Client: The target is a DUF2853 domain-containing protein from a Verrucomicrobiales bacterium: MSRLDDLMEQYISDLTEMGEPVDKKFLFAVVKACGPAIYRKDSSLVASSDPEELGRVKNNFLIGKLGLKDTEKVDAGLAEVAQKYSKPNKHRVVFYYLLARKFKKRAALMR

The starting design is an 84-residue minibinder: QKKKKKKKSKSLEELSENDKRYLRLMERYYNLQERILKLGDEKMKRPLIRKYENFKDKNDPESLEKFEKFLDSFEKRVEKKEKQ

Predicted starting complex, target first:
């Protein structure tokens, strides 16, 4: 099993466990947006209890990639996803998938 | 239970050959970065990163073919360095 196949299986398992729909086309789009960071130990996971990590997710992904503005709605959505995705090892891909769905930015990533 | 009618799942049919090719090329790119890291060759690192940055937002068949040809050629350069 390739490393990507193994990671994809883990992402799908986490989404299924949370009762989330598994949109494989969109999941692939999120994988593409994360890029090779998904393979590195230090960048493949999100420490969502760390305010500095959440700040980087907001600035680099939500604002920088998805084009959202720095608003209270963005901060609230980050907190909601961090709470919803409660596993100790939070895959960046799954975290970003939940965020992009919450802010209805599927189309922005499917380009 | 009657089904498992997921045999013809539309989500699987939506996974195009281009999507599969893109993901395999991304994995090849990562593996080449790891191989360059083991070599300690900073001069090889930059052109690989630059080519990936030009590729990562493109999903059309021509861009995929172009990046794959680059990786094929680049991998031969890495192999040559690994044998030195």
């Amino acid at each position: 099993m390739s490393r990507l196949d193994d990671l994809m299986e883990q992402y799908i398992s986490d989404l299924t466990e949370m009762g989330e729909p598994v949109d494989k086309k969109f999941l692939f789009a999120v994988v593409k947006a994360c890029g090779p960071a998904i393979y590195r130990k230090d960048s493949s996971l999100v420490a969502s209890s760390d305010p500095e990590e959440l700040g980087r997710v907001k600035n680099n992904f939500l604002i920088g990639k998805l084009g959202l503005k720095d608003t209270e709605k963005v901060d609230a959505g980050l907190a909601e996803v961090a709470q919803k995705y409660s596993k100790p090892n939070k895959h960046r891909v799954v975290f970003y998938y939940l965020l992009a769905r919450k802010f209805k930015k599927r189309a922005a990533l499917m380009r | 239970q009657k089904k498992k009618k997921k045999k013809k799942s539309k989500s699987l049919e939506e996974l195009s050959e281009n999507d599969k090719r893109y993901l395999r090329l991304m994995e090849r790119y990562y593996n080449l970065q790891e191989r360059i890291l083991k070599l300690g060759d900073e001069k090889m690192k930059r052109p690989l990163i630059r080519k990936y940055e030009n590729f990562k937002d493109k999903n059309d068949p021509e861009s995929l073919e172009k990046f794959e040809k680059f990786l094929d050629s680049f991998e031969k350069r890495v192999e040559k360095k690994e044998k030195q």

How does it sit?

Consultant: All the structures and outcomes here are computed predictions, untested by experiment. The binder's second helix supplies most of the interface. Its Tyr22 rests on target Lys32, Leu23 on target Leu4 and Phe28, and Met26 on target Gly35, while its Glu27 and Tyr30 meet target Tyr39. Binder Tyr29 and Tyr52 lie against target Pro36.

Client: The first candidate changes binder glutamate 14 to aspartate and glutamate 27 to lysine. What happens?

Consultant: Glu14, in a loop, touches target Lys25, and Glu27 leans on target Tyr39. The pair ranks worse, so the start remains our reference, the best design so far. The model finds no reliable placement, and neither mutation can be blamed alone.

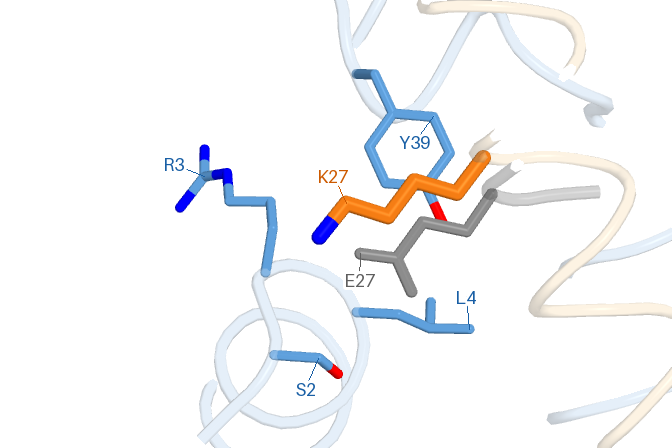
Glutamate 27 to lysine, with the old side chain gray, the new one orange, and target Ser2, Arg3, Leu4 and Tyr39 blue. Throughout, dashed lines are the polar contacts of just the one model drawn; the discussion ignores those that don't recur across predictions.

Client: What about serine 11 to glutamine?

Consultant: This binder loop serine has no lasting contact with the target. Predicted binding is stronger, and the candidate becomes the reference. Gln11 lies against target Lys24 and hydrogen-bonds to it, so its longer reach probably helps, although binder Gln33 loses its hydrogen bond to target Arg40.

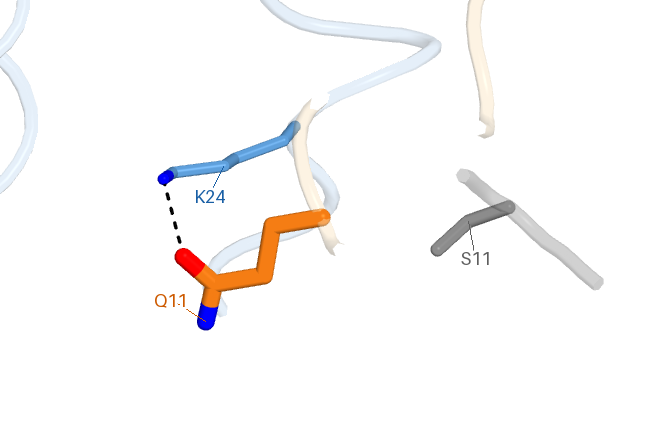
Serine 11 to glutamine, beside target Lys24.

Client: And glutamate 13 to lysine?

Consultant: Glu13, in the same loop, has no steady partner on the target. By the model, this candidate is less likely to bind. Its placement is uncertain, and the contacts do not explain the loss.

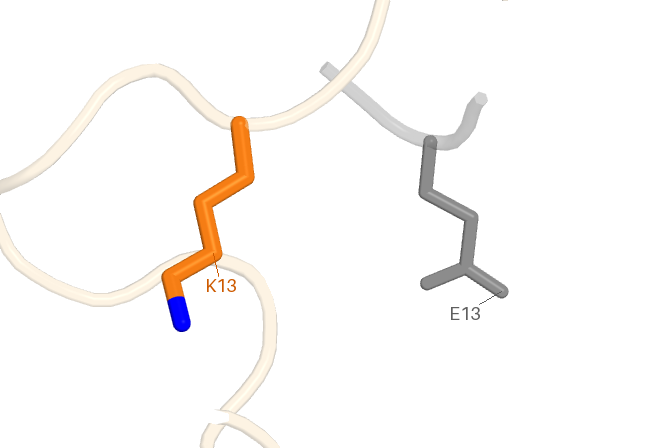
Glutamate 13 to lysine, with no target residue near enough to draw.

Client: How does valine do at 26, going from methionine 26 to valine?

Consultant: In the reference, binder Met26 covers target Gly35 and Pro36. The candidate ranks worse, so methionine stays. No dependable pose emerges; in this setting, the shorter side chain may fill the space less well.

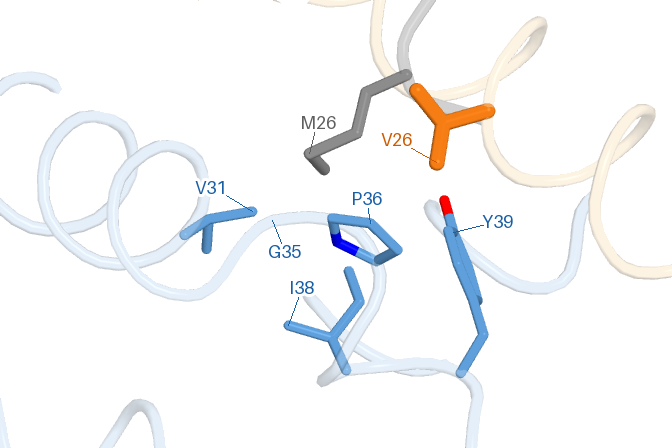
Methionine 26 to valine, near target Val31, Gly35, Pro36, Ile38 and Tyr39.

Client: Suppose leucine 12 to phenylalanine comes with glutamate 13 to lysine?

Consultant: Neither loop residue consistently touches the target. Predicted binding is weaker, with no settled pose. Lys13 also ranks worse alone, so this says little about Phe12.

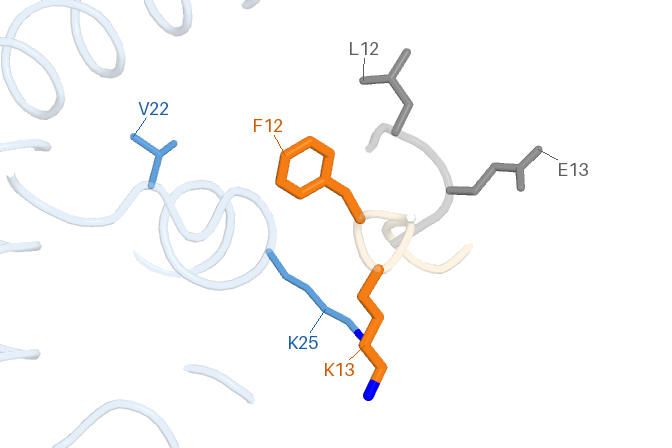
Leucine 12 to phenylalanine and glutamate 13 to lysine, with target Val22 and Lys25.

Client: What does glutamate 14 to lysine do?

Consultant: Binder Glu14 touches target Lys25 and sits near the like charge of target Asp23. The reversal ranks worse. Lys14 finds no stable contact, and the binder shifts. Its Lys20 and Leu23 gain contacts with target Phe28 and Val31, but its Leu15 leaves target Phe28, Met26 leaves target Gly35, and Asp57 loses a salt bridge to target Lys65. Nearby target lysines may make a positive charge unwelcome.

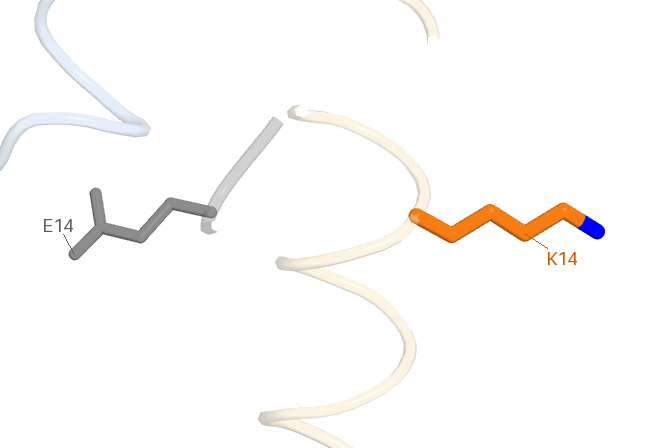
Glutamate 14 to lysine, with no target residue within drawing range.

Client: And tyrosine 52 to proline?

Consultant: Tyr52 reaches target Pro36 from the binder's third helix. Predicted binding is far weaker, and the model cannot place the binder with confidence. Proline removes the aromatic ring and lacks the backbone hydrogen a helix needs, so both contact and fold may suffer.

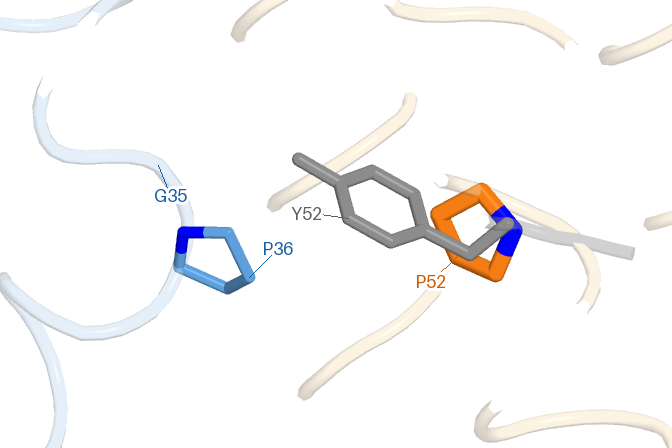
Tyrosine 52 to proline, with target Gly35 and Pro36.

Client: What about methionine 26 to histidine with glutamate 27 to phenylalanine?

Consultant: These second-helix neighbours touch target Gly35 and Pro36, and target Tyr39, respectively. The model makes this candidate far less likely to bind and gives it no clear pose. Two rigid rings may crowd the site, but their effects cannot be separated.

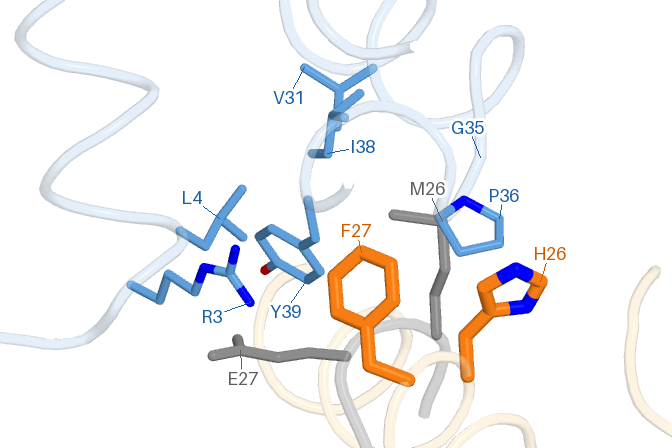
Methionine 26 to histidine and glutamate 27 to phenylalanine, near target Leu4, Gly35, Pro36 and Tyr39.

Client: And glutamate 27 to arginine, alone?

Consultant: Binder Glu27 lies against target Tyr39. With arginine the design ranks far worse and has no trustworthy placement. Target Arg3 is close, so charge repulsion is plausible. Since the lysine and phenylalanine candidates also lose, the site seems to prefer a modestly sized acidic side chain.

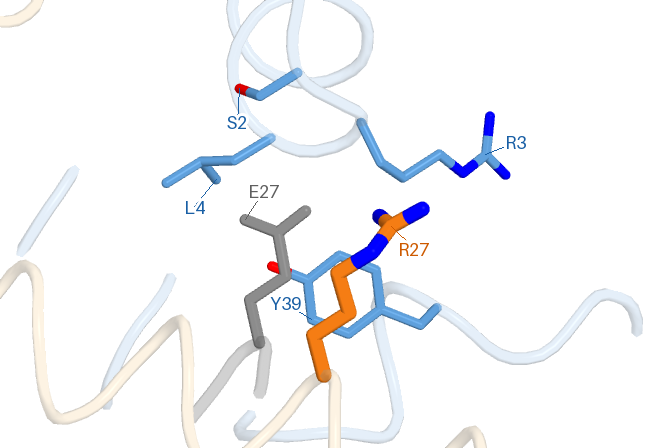
Glutamate 27 to arginine, beside target Ser2, Arg3, Leu4 and Tyr39.

Client: How about leucine 12 to phenylalanine with aspartate 19 to glutamine?

Consultant: Binder Leu12 has no regular contact, and Asp19, in the second helix, only grazes target Lys32. Predicted binding is stronger, and both mutations join Gln11 in the reference. Gln19 hydrogen-bonds to target Lys25 and rests on target Phe28, while Phe12 has no steady partner here.

The pose shifts: binder Glu14 trades its contact with target Lys25 for a salt bridge to target Lys24, which binder Leu15 also reaches. Binder Tyr22 gains target Phe28, and binder Asp57 loses its salt bridge. The contacts suggest that glutamine's reach matters, but no candidate isolates it.

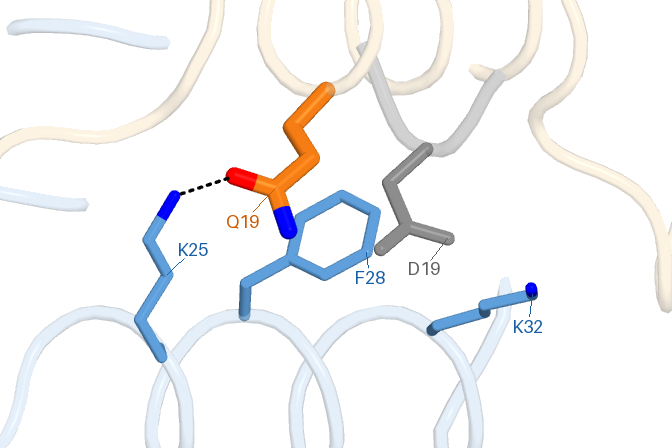
Aspartate 19 to glutamine, with target Lys25, Phe28 and Lys32.

Client: What follows from tyrosine 30 to arginine?

Consultant: Tyr30, on the binder's second helix, sits against target Pro36 and Tyr39. This candidate ranks far worse. No convincing pose remains, perhaps because a flat packing surface gives way to a positive charge near target Arg40.

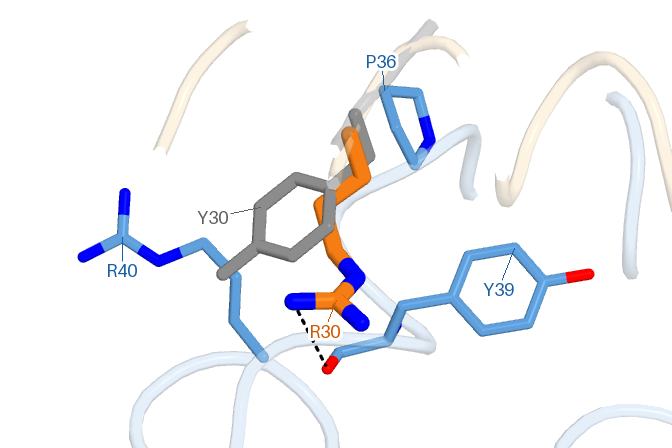
Tyrosine 30 to arginine, near target Pro36, Tyr39 and Arg40.

Client: And glutamine 33 to glutamate?

Consultant: Further along that helix, Gln33 now has no persistent target contact. Predicted binding is about the same, so the reference stands. Glu33 forms a salt bridge with target Arg40, but binder Glu14 loses its own with target Lys24, and the two may cancel.

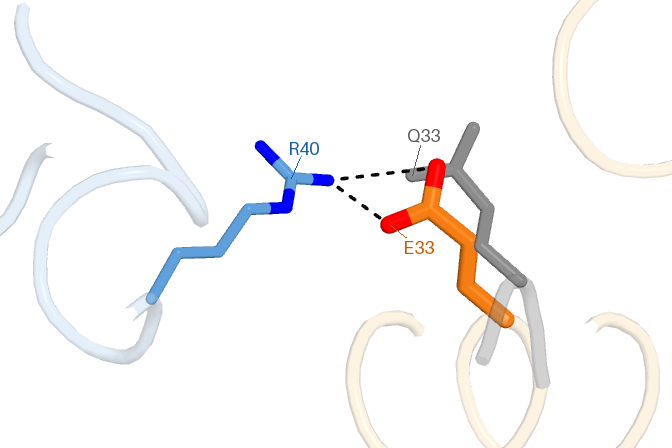
Glutamine 33 to glutamate, beside target Arg40.

Client: What does methionine 26 to valine do on the present reference?

Consultant: Binder Met26 now touches target Gly35, Pro36 and Ile38. The candidate ranks far better and becomes the reference. Val26 touches only target Pro36, so added contact is not the explanation. The same mutation ranks worse before Phe12 and Gln19 arrive, which suggests that a compact side chain suits the shifted pose in particular.

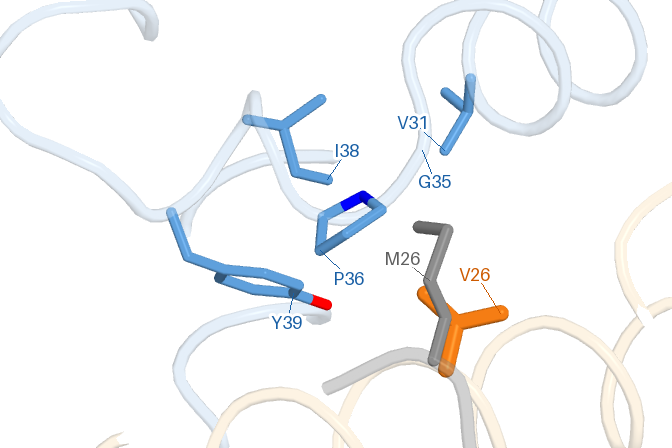
Methionine 26 to valine, among target Val31, Gly35, Pro36, Ile38 and Tyr39.

Client: And serine 9 to lysine?

Consultant: Ser9, in the binder's first helix, makes no sustained contact. Binding becomes less likely, by the model. Lys9 makes none either, so the contacts offer no reason.

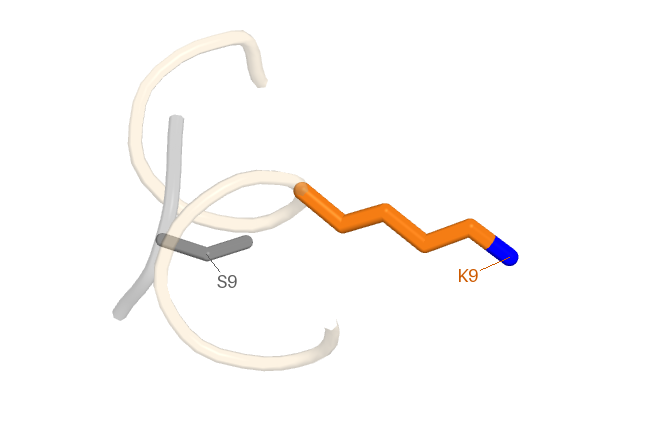
Serine 9 to lysine, with no target residue close enough to show.

Client: What about leucine 15 to methionine with tyrosine 22 to phenylalanine?

Consultant: Binder Leu15 nestles from its loop against target Lys24, Lys25 and Phe28, and binder Tyr22 lies on target Phe28 and Lys32. Predicted binding is far weaker. Phe22 keeps the tyrosine's partners, but Met15 retains only target Phe28.

The binder moves, bringing its Lys8 onto target Glu9 and its Gln11 onto target Ile12 and Lys24. Meanwhile its Phe12 leaves target Val22, and its Glu14 and Gln19 lose hydrogen bonds to target Lys25. A dislodged loop may be responsible, though either mutation could contribute.

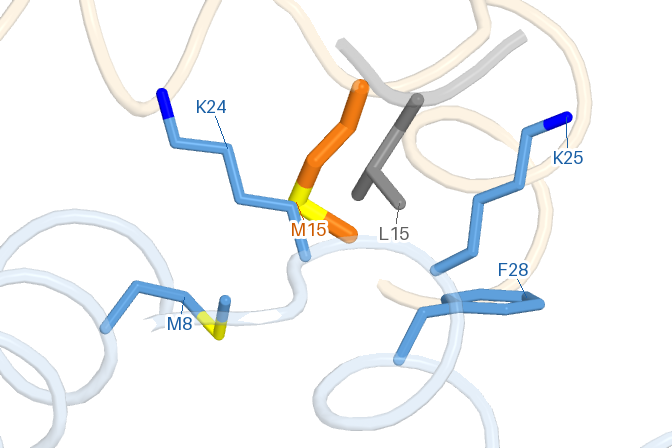
Leucine 15 to methionine, with target Met8, Lys24, Lys25 and Phe28.

Client: And tyrosine 29 to phenylalanine?

Consultant: Tyr29 meets target Pro36 from the binder's second helix. The candidate ranks worse. Phe29 keeps that contact, so the contacts do not reveal why losing the hydroxyl matters.

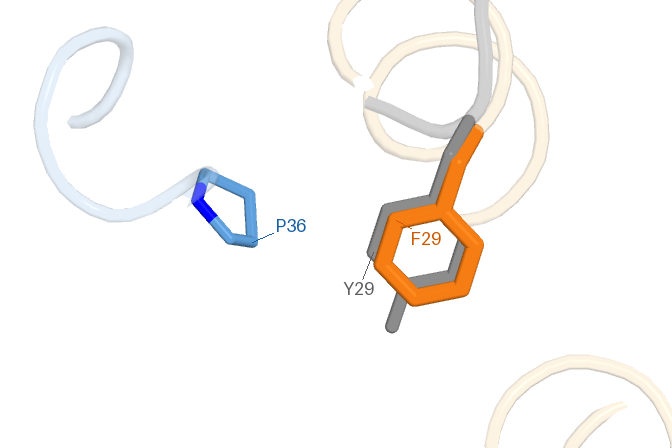
Tyrosine 29 to phenylalanine, beside target Pro36.

Client: Which design is best overall?

Consultant: The one carrying Gln11, Phe12, Gln19 and Val26, which ranks far better than the start and has a confidently predicted interface: QKKKKKKKSKQFEELSENQKRYLRLVERYYNLQERILKLGDEKMKRPLIRKYENFKDKNDPESLEKFEKFLDSFEKRVEKKEKQ

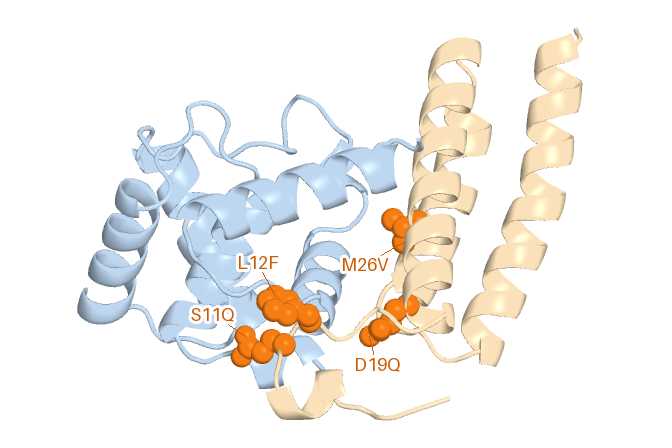
The whole final complex, with the target pale blue, the binder pale orange, and side chains that differ from the start as orange spheres.

Client: What does this target want from a binder?

Consultant: The predictions favor hydrophobic and aromatic side chains around target Phe28 and Pro36. Binder Leu15, Tyr22 and Leu23 cover the former, while binder Tyr29, Tyr30 and Tyr52 surround the latter. A compact Val26 joins those tyrosines, though it is favored only once Phe12 and Gln19 are present.

Polar groups appear to secure the edges. Binder Glu14 pairs with target Lys24, Gln19 hydrogen-bonds to target Lys25, and Arg24 pairs with target Asp5. Binder Glu27 hydrogen-bonds to the backbone of target Arg3 and Leu4, and binder Tyr30 to that of target Tyr39.

The predictions argue against positive charge at binder positions 9, 13, 14, 27 and 30, proline at 52, removing the hydroxyl at 29, and pairing Met15 with Phe22 or His26 with Phe27. They also favor judging a side chain afresh whenever the pose moves.